Biochemist: How does a nanobody grip a patch of greasy side chains bordered by positively charged arginines? That is the problem posed by this helix-turn-helix transcriptional regulator from Actinomycetes.

The target sequence, possibly one domain of the protein, is: MDRLAGTLLTSASTLFTRFKQTTGMSPAQYLKRARLGEARRRMVVLGETAARAATAVGYRSASHFSRDYREAYGRPPAEDAAGVREAFAAVG

The starting nanobody is: DVQLVESGGGLVQPGGSLRLSCAASESILEFNAMAWYRQGPGEQRELVAVIVSPDLFKYADSVKGRFTISRDNAKNMVYLLMSNLRPEDTAVYYCNRINSGPWGQGTQVTVSS

Backbone model:
């Protein structure tokens, strides 16, 4: 981070502050939200299992993924994806 | 328990537009899959649109290209923008979380010349 910030002629602290002002969240929070969103899309659209989707978006622990997913979406990954797929199938 | 109140229905001529609103009594951010249903006279309730996120949604073929589902999580609101309305769109419209009951009273949409 420091070497990259130096290359851009700005400090790591300044990059963090600008990111939060622009997106409304820290870089770490933004990345987590993006990973969970892509995992959800993989499960719903591509039919991937929770385990495969978790690995595809960079989680090393299925239980860590499941906790983060429930925190974001209120239900376990497989249950949420199955419900959404069922609703999509019911839409005529 | 989440209470859902539909509004925005009315009488409109064919080709007209309406925007339906769905107000939730509690935050629904953790329940990211919301839907609009409709029930016409003598018909079963049918699912017309589902929204999970701005990039993950689906419409019934009968309304595709004419209806737009959207949500504003900060306001706990879900919307259905209906354009180019036809007489067959006449129904009571309901919003709900997918795979959930109970149902609200709905909002009547009547398309007639």
């Amino acid at each position: 981070m420091d070497r990259l910030a130096g290359t851009l002629l700005t400090s790591a602290s300044t990059l963090f502050t600008r990111f939060k002002q622009t997106t409304g969240m820290s870089p770490a929070q933004y990345l987590k939200r993006a990973r969970l969103g892509e995992a959800r899309r993989r499960m719903v659209v591509l039919g991937e299992t929770a385990a495969r989707a978790a690995t595809a978006v960079g989680y090393r622990s299925a239980s860590h993924f499941s906790r983060d997913y429930r925190e974001a979406y209120g239900r376990p990954p497989a249950e949420d994806a199955a419900g959404v797929r069922e609703a999509f199938a019911a839409v005529g | 328990d989440v209470q859902l109140v539909e509004s925005g229905g009315g009488l409109v001529q064919p080709g007209g537009s309406l925007r339906l609103s769905c107000a939730a009594s509690e935050s629904i951010l953790e329940f990211n899959a919301m839907a609009w249903y409709r029930q016409g006279p003598g018909e079963q309730r049918e699912l017309v649109a589902v929204i999970v996120s701005p990039d993950l949604f689906k419409y019934a073929d009968s309304v595709k290209g004419r209806f737009t589902i959207s949500r504003d999580n900060a306001k706990n609101m879900v919307y259905l923008l209906m354009s180019n309305l036809r007489p067959e769109d006449t129904a009571v419209y309901y919003c709900n979380r997918i795979n959930s009951g109970p149902w609200g009273q709905g909002t009547q949409v009547t398309v007639s010349s």

Structural biologist: Every structure and outcome here comes from computation, not from measurement. Numbering runs sequentially along each chain, without an antibody scheme. Initially, the binder's CDR2 residues Val50, Val52, Leu56 and Lys58 surround target Phe88. Its CDR3 residue Ile98 meets target Val84 and Ala87, and its framework Leu47 covers target Ala87, Ala90 and Val91.

Biochemist: With arginine in place of Asn32 and proline in place of Val52, does the nanobody retain, exceed or fall short of its starting binding?

Structural biologist: It is predicted to fall short, so the start remains the baseline. In CDR1, Arg32 loses asparagine's faint contact with target Arg40. Pro52 still meets target Val84 and Phe88, but trades packing against Arg40 for a backbone hydrogen bond. Extra positive charge may be unwelcome here, though neither edit is isolated.

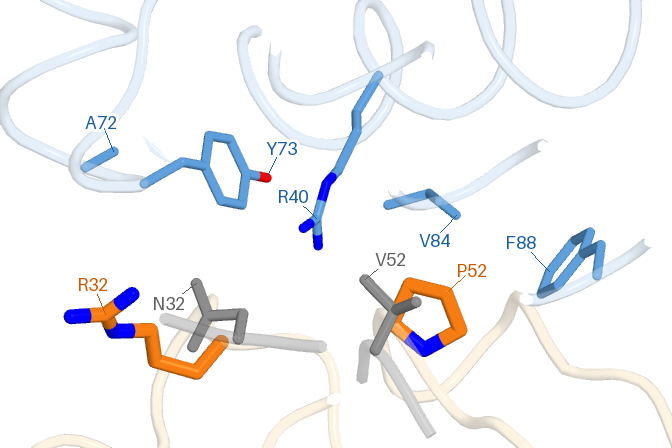
Proline in place of Val52 and arginine in place of Asn32 near target Arg40, Tyr73 and Phe88, with old side chains gray, new ones orange and target residues blue. These views use one predicted model apiece and draw its polar contacts as dashes; the text goes by what most predictions agree on, which may be fewer bonds.

Biochemist: Is binding impaired by serine in place of Phe57 and leucine in place of Ile98?

Structural biologist: Yes, in the prediction. Leu98 keeps target Ala87 but loses Val84, and binder Asn99 loses its hydrogen bond to the backbone of target Gly83. Position 57, in CDR2, only grazes target Phe88 either way.

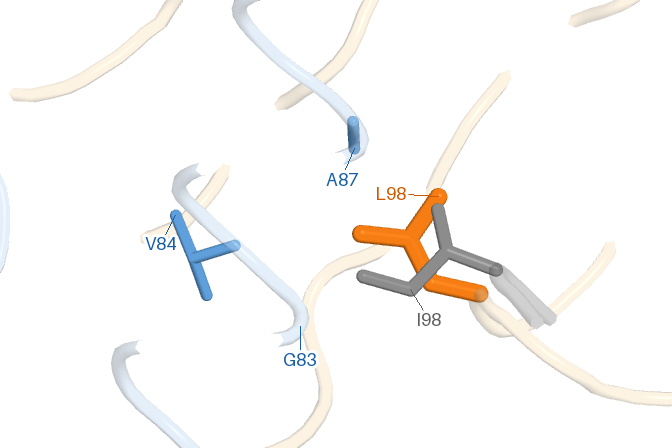
Leucine in place of Ile98, beside target Gly83, Val84 and Ala87.

Biochemist: Would a mutant with glycine in place of Phe31 and tyrosine in place of Asn32 outcompete the baseline?

Structural biologist: Plausibly it would, by prediction, and it becomes the baseline. Phe31 hardly reaches target Tyr73, whereas Gly31 hydrogen-bonds through its backbone to target Arg40. Glycine's flexibility may let CDR1 settle closer, although Tyr32, still making only glancing contacts, could contribute.

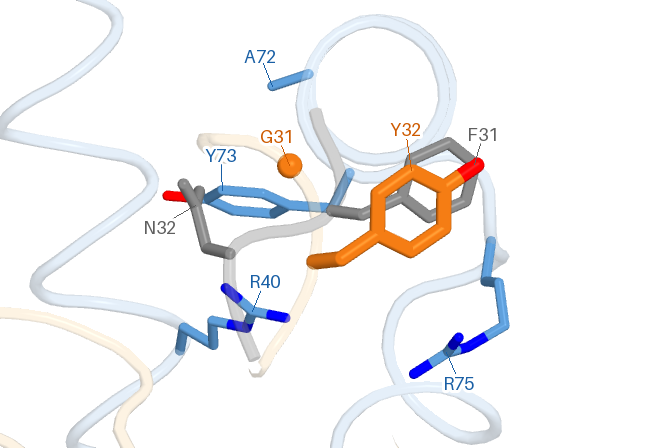
Glycine in place of Phe31 and tyrosine in place of Asn32 near target Arg40 and Tyr73, with the old binder overlaid on the new pose.

Biochemist: Do alanine in place of Glu30, isoleucine in place of Ala33 and isoleucine in place of Phe57 make a better or worse binder?

Structural biologist: A worse one, as modelled. Ala30 gives up a salt bridge to target Arg33, and Ile57 stays peripheral. Binder Ile33 settles against target Val84 as Ile98 loses that contact, while binder Val50 gains target Val91. These mixed changes single out no culprit.

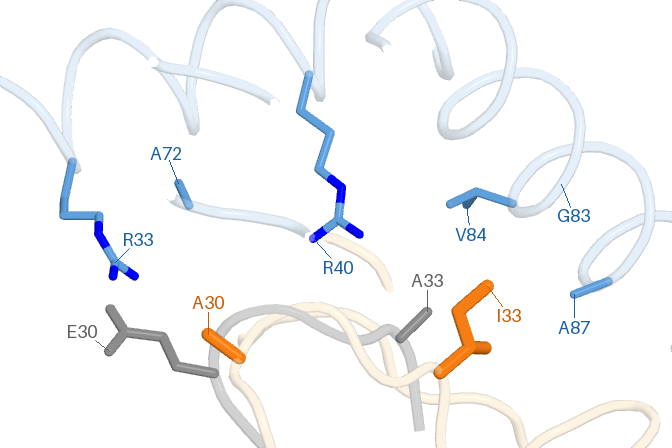
Isoleucine in place of Ala33 and alanine in place of Glu30, with target Arg33 and Val84.

Biochemist: How does binding compare with the baseline given tyrosine in place of Glu30, leucine in place of Gly31 and leucine in place of Ile98?

Structural biologist: Predicted binding falls short. Tyr30 lies against target Arg33 without a salt bridge, and Leu31 exchanges the backbone bond to target Arg40 for contact with Ala72. Binder Leu98 and Asp61 gain backbone bonds to target Arg75 and Val91, respectively, but binder Leu47 loses target Ala90. The new bonds apparently do not compensate.

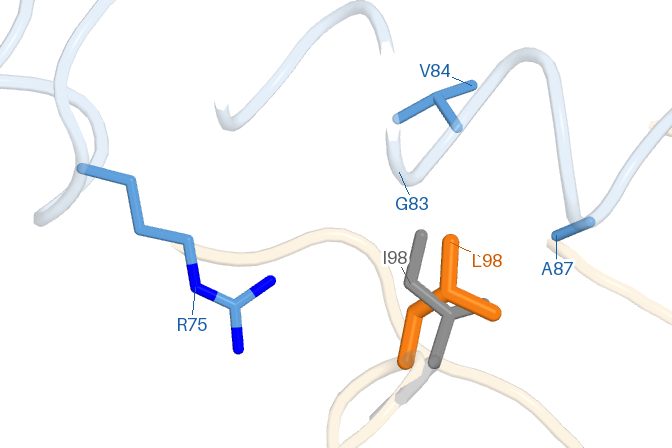
Leucine in place of Ile98, with target Arg75, Val84 and Ala87.

Biochemist: Does binding suffer with aspartate in place of Gly31 and isoleucine in place of Tyr32?

Structural biologist: Yes, it is expected to. Asp31 keeps the backbone bond to target Arg40 and adds contact with target Tyr73, which Ile32 merely brushes. The contacts do not explain the decline.

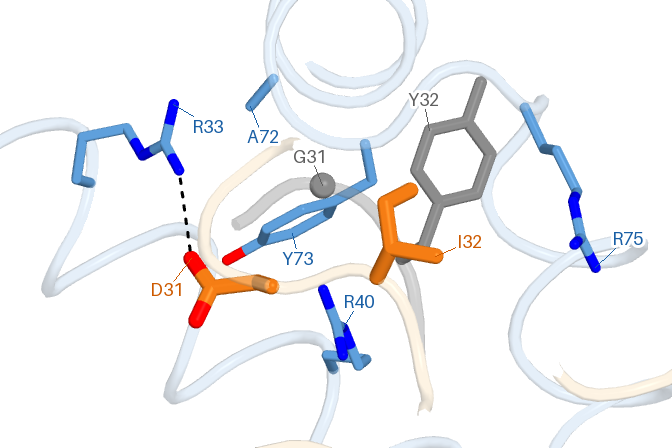
Aspartate in place of Gly31 and isoleucine in place of Tyr32, near target Arg40 and Tyr73.

Biochemist: Would a mutant carrying leucine in place of Asp55 and isoleucine in place of Phe57 beat the baseline to the target?

Structural biologist: No, it is predicted to lose. In CDR2, Asp55 has no steady partner, and Leu55 only skims target Arg41. Ile57 remains marginal, and binder Gly31 gains a backbone bond to target Arg75, so the interface offers no clear reason.

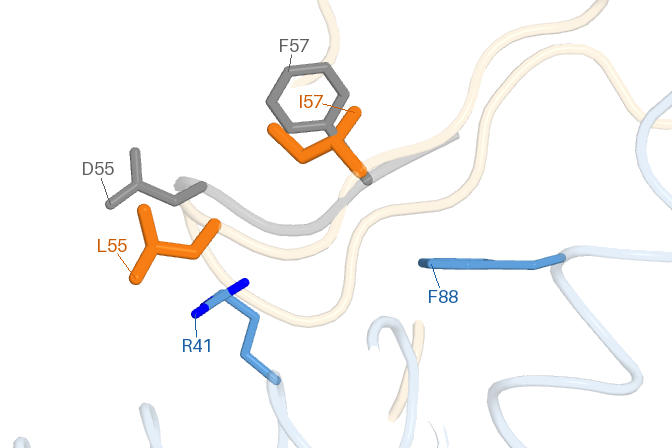
Leucine in place of Asp55 and isoleucine in place of Phe57, with target Arg41 and Phe88.

Biochemist: Is the binder better or worse with isoleucine in place of Ala33, alanine in place of Val52 and methionine in place of Tyr59?

Structural biologist: Better, by prediction, and this becomes the baseline. Ile33 takes over contact with target Val84 from Ile98. Ala52 keeps Val84 and stops packing against target Phe88 and Arg40, but its backbone bonds to Arg40, which binder Leu56 now meets. Met59 stays peripheral. Target Arg75 bonds to the Gly31 backbone, although binder Arg97 brings a like charge close. A larger side chain at 33 may complement a smaller one at 52.

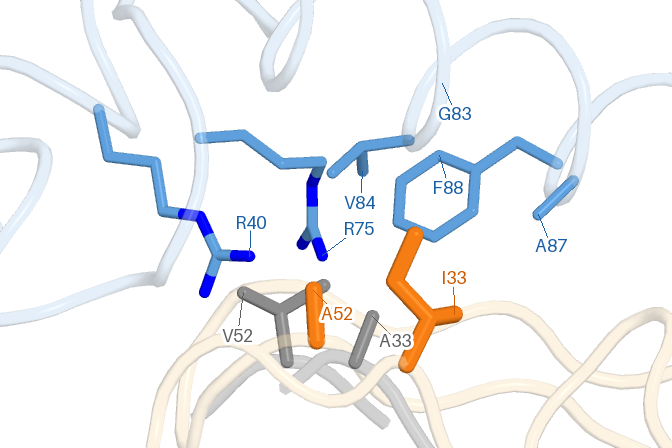
Alanine in place of Val52 and isoleucine in place of Ala33, near target Arg40, Val84 and Phe88.

Biochemist: With alanine in place of Glu30 and isoleucine in place of Phe57, does binding match, exceed or trail this baseline?

Structural biologist: Computed binding exceeds it, so both edits join the baseline. Ala30 keeps contact with target Tyr73 but loses the salt bridge to target Arg33. Ile57 still grazes target Phe88, whose backbone loses its bond from binder Lys58. Those losses do not explain the gain. Both edits appear in an earlier losing mutant, suggesting that their surroundings matter.

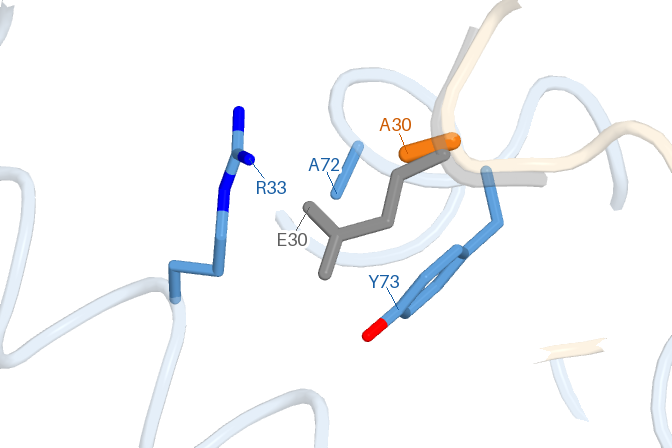
Alanine in place of Glu30, with target Arg33, Ala72 and Tyr73.

Biochemist: Is binding impaired by serine in place of Gly31 and tyrosine in place of Ile57?

Structural biologist: Yes, as modelled. Ser31 keeps the backbone bond to target Arg75 and picks up target Tyr73, which Ala30 loses. Tyr57 remains marginal, and Lys58 regains its bond, but Ile98 loses target Ala87. Even a small side chain at 31 may unsettle the loop.

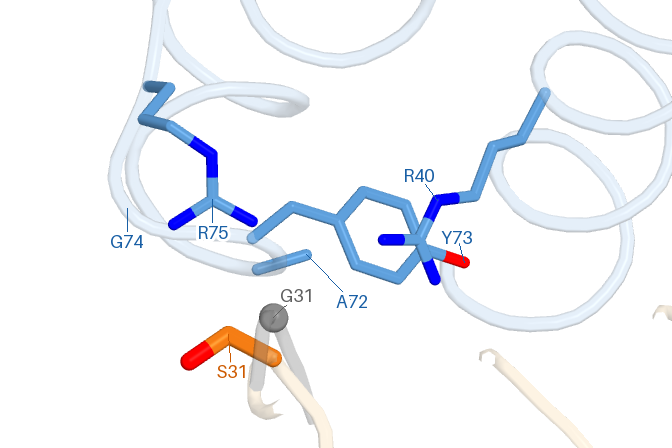
Serine in place of Gly31, beside target Tyr73 and Arg75.

Biochemist: Would phenylalanine in place of Leu56 and threonine in place of Ile57 let the mutant outcompete the baseline?

Structural biologist: No, it is predicted to lose heavily. Leu56 nestles among target Arg40, Arg41, Val44 and Phe88. Phe56 reaches target Val45 but loses both arginines, suggesting that a flat ring fits their hydrocarbon stems less well. Thr57 makes little contact, and Ala30 loses target Tyr73.

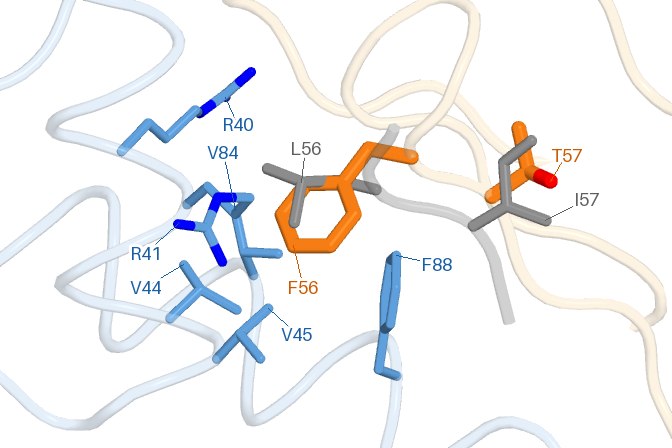
Phenylalanine in place of Leu56 and threonine in place of Ile57, near target Val44, Val45 and Phe88.

Biochemist: Do leucine in place of Val50, alanine in place of Leu56 and leucine in place of Ile57 give a better or worse binder?

Structural biologist: Far worse, by prediction. No reliable bound arrangement emerges, so the new contacts are unknown. Alanine may leave Leu56's space empty, while Leu50 may crowd the spot where valine meets target Phe88 and Val91.

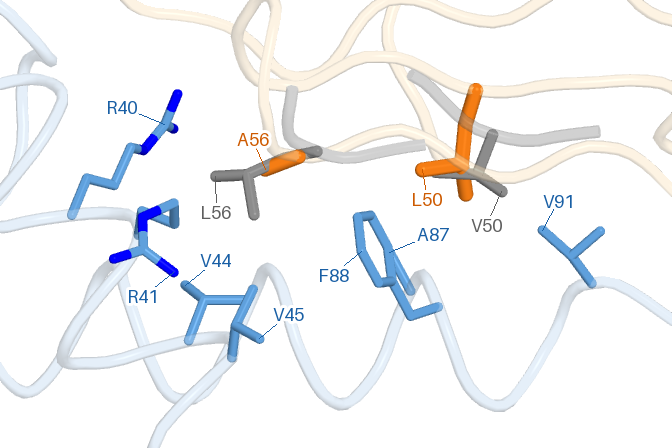
Leucine in place of Val50 and alanine in place of Leu56, with target Val44, Phe88 and Val91.

Biochemist: Given arginine in place of Asp55 and leucine in place of Arg97, does the mutant retain, exceed or fall short of baseline binding?

Structural biologist: It falls far short in the prediction, and the pose shifts. Arg55, like aspartate, finds no steady partner. Leu97 removes the like charge near target Arg75 and makes a backbone bond to target Arg40, while Ala30 loses target Tyr73. Any relief from repulsion seems outweighed, but either edit could be responsible.

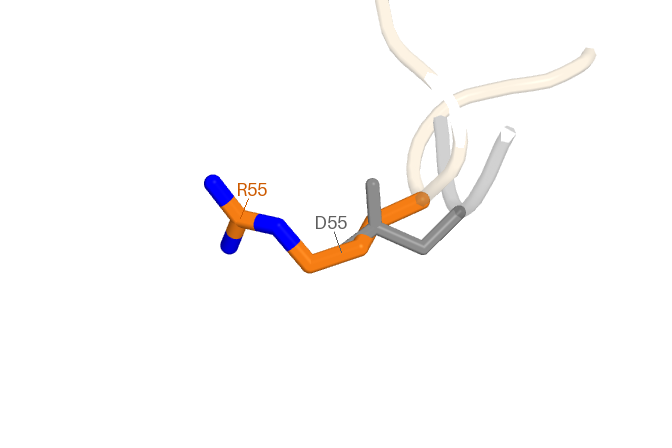
Arginine in place of Asp55, with the old binder overlaid on the new pose and no target residue close enough to draw.

Biochemist: Is binding weakened by histidine in place of Gly31, glutamate in place of Asp55 and alanine in place of Ile57?

Structural biologist: Yes, computed binding is weaker. His31 adds a hydrogen bond to the backbone of target Glu71 and rests against target Tyr73 and Gly74, while Ala30 loses Tyr73. Glu55 and Ala57 offer little or no contact. The added contacts may not repay the loss of glycine's backbone freedom.

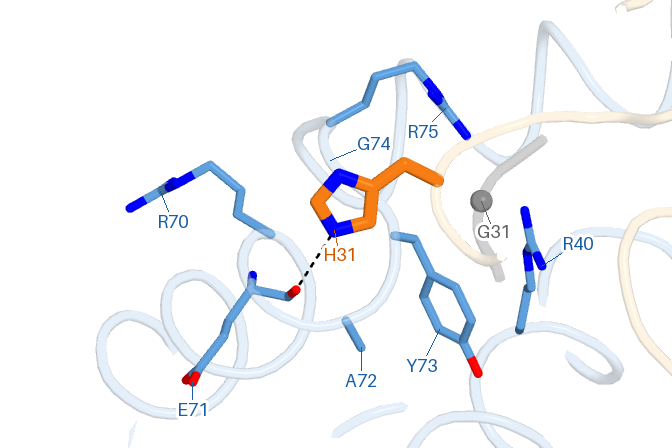
Histidine in place of Gly31, near target Glu71, Tyr73, Gly74 and Arg75.

Biochemist: Would a mutant with arginine in place of Ala30 and tyrosine in place of Met59 outcompete the baseline?

Structural biologist: No, it is expected to lose by a wide margin. Arg30 gives up target Tyr73 and sits near target Arg33, where repulsion is plausible. Position 59 scarcely reaches the target either way.

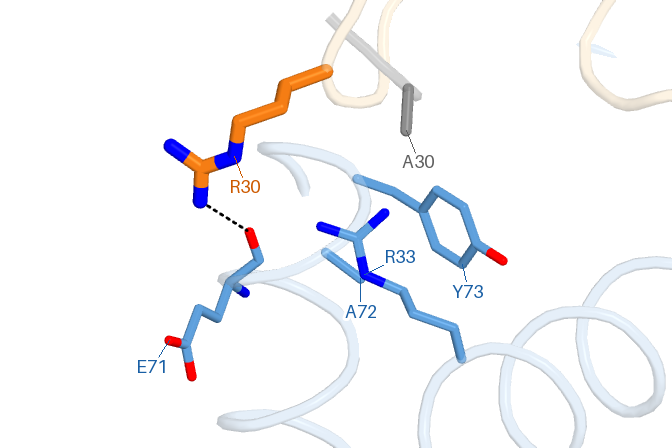
Arginine in place of Ala30, with target Arg33 and Tyr73.

Biochemist: Is it a better or worse binder with tryptophan in place of Ile33 and methionine in place of Lys58?

Structural biologist: A much worse one, as modelled. Beyond Val84, Trp33 reaches target Arg40, Arg41, Val44 and Phe88, but in a different pose. Met58 keeps target Phe88 and loses Val91. The bulky indole may force the interface to rearrange.

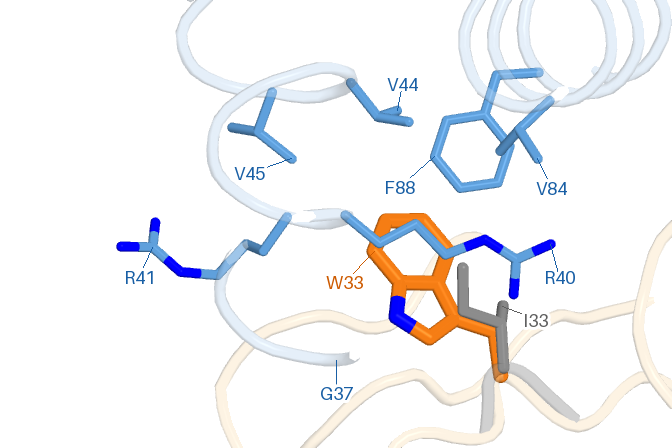
Tryptophan in place of Ile33 near target Arg40, Val84 and Phe88, with the old binder overlaid on the new pose.

Biochemist: Where does binding stand against the baseline with arginine in place of Gly31, serine in place of Asp55 and isoleucine in place of Leu56?

Structural biologist: It is predicted to fall far short. Arg31 bonds to the backbone of target Glu71 and takes over target Tyr73 from Ala30, while Ser55 has no steady partner. Ile56 loses target Val44, perhaps because branching nearer the backbone changes its reach.

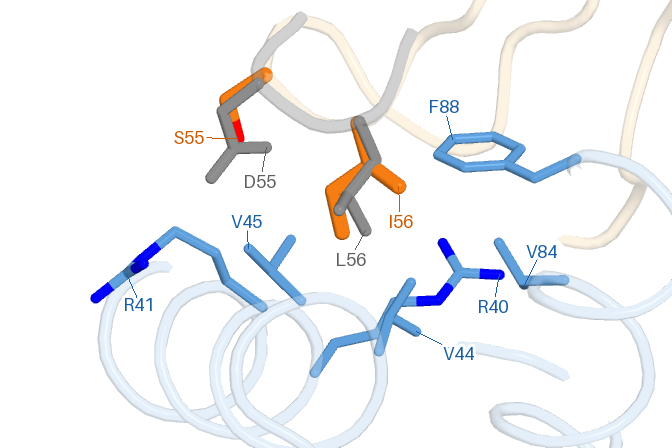
Isoleucine in place of Leu56 and serine in place of Asp55, near target Arg41, Val44 and Phe88.

Biochemist: Is binding impaired by valine in place of Ile33 and isoleucine in place of Lys58?

Structural biologist: Yes, severely, in the prediction. The shorter Val33 only brushes target Val84, and Ala30 loses target Tyr73. Ile58 preserves lysine's contacts with target Phe88 and Val91. Looser packing at 33 is a plausible cause, though lysine's shape or charge may also matter.

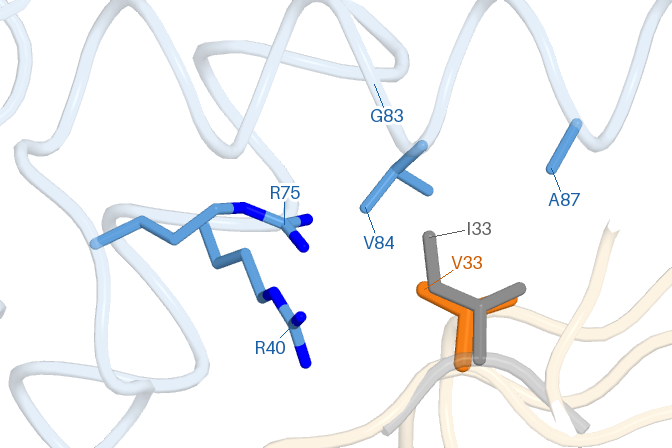
Valine in place of Ile33, with target Arg40, Val84 and Ala87.

Biochemist: Which design comes out best overall?

Structural biologist: The one carrying Ala30, Gly31, Tyr32, Ile33, Ala52, Ile57 and Met59. It is predicted to bind far better than the start, with a confidently modelled interface.

Its sequence is: DVQLVESGGGLVQPGGSLRLSCAASESILAGYIMAWYRQGPGEQRELVAVIASPDLIKMADSVKGRFTISRDNAKNMVYLLMSNLRPEDTAVYYCNRINSGPWGQGTQVTVSS

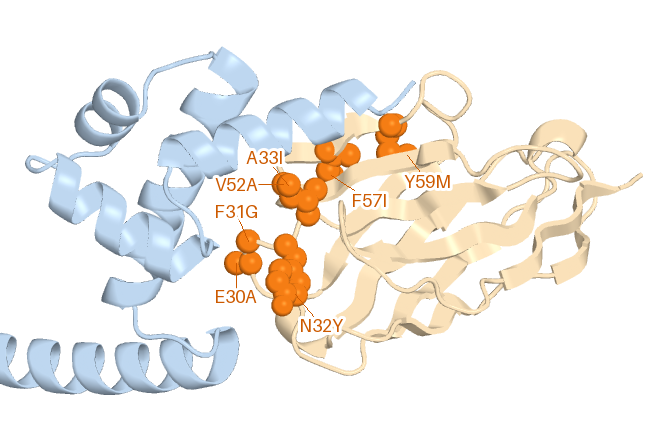
The whole final complex, with the target pale blue, the binder pale orange and side chains that differ from the start as orange spheres.

Biochemist: What does this target want from a binder?

Structural biologist: The predictions favor closely fitted aliphatic side chains over its hydrophobic patch. Binder Leu56 lies among target Arg40, Arg41, Val44 and Phe88, and binder Ile33 and a small Ala52 share target Val84. Binder Val50 and the long Lys58 cover target Phe88 and Val91, with Leu47 on target Ala90 and Val91, and Ile98 on target Ala87.

Around that patch they favor backbone hydrogen bonds, from binder Gly31, Ala52 and Asp61 to target Arg75, Arg40 and Gly92, respectively. A small Ala30 against target Tyr73 serves without a salt bridge.

Because the edits come in groups, individual preferences remain inferences. Still, the predictions argue against adding a side chain at binder position 31, placing positive charge at 30, enlarging or trimming Ile33, and replacing Leu56, Lys58 or Ile98. They favor preserving this fit over simply adding contacts.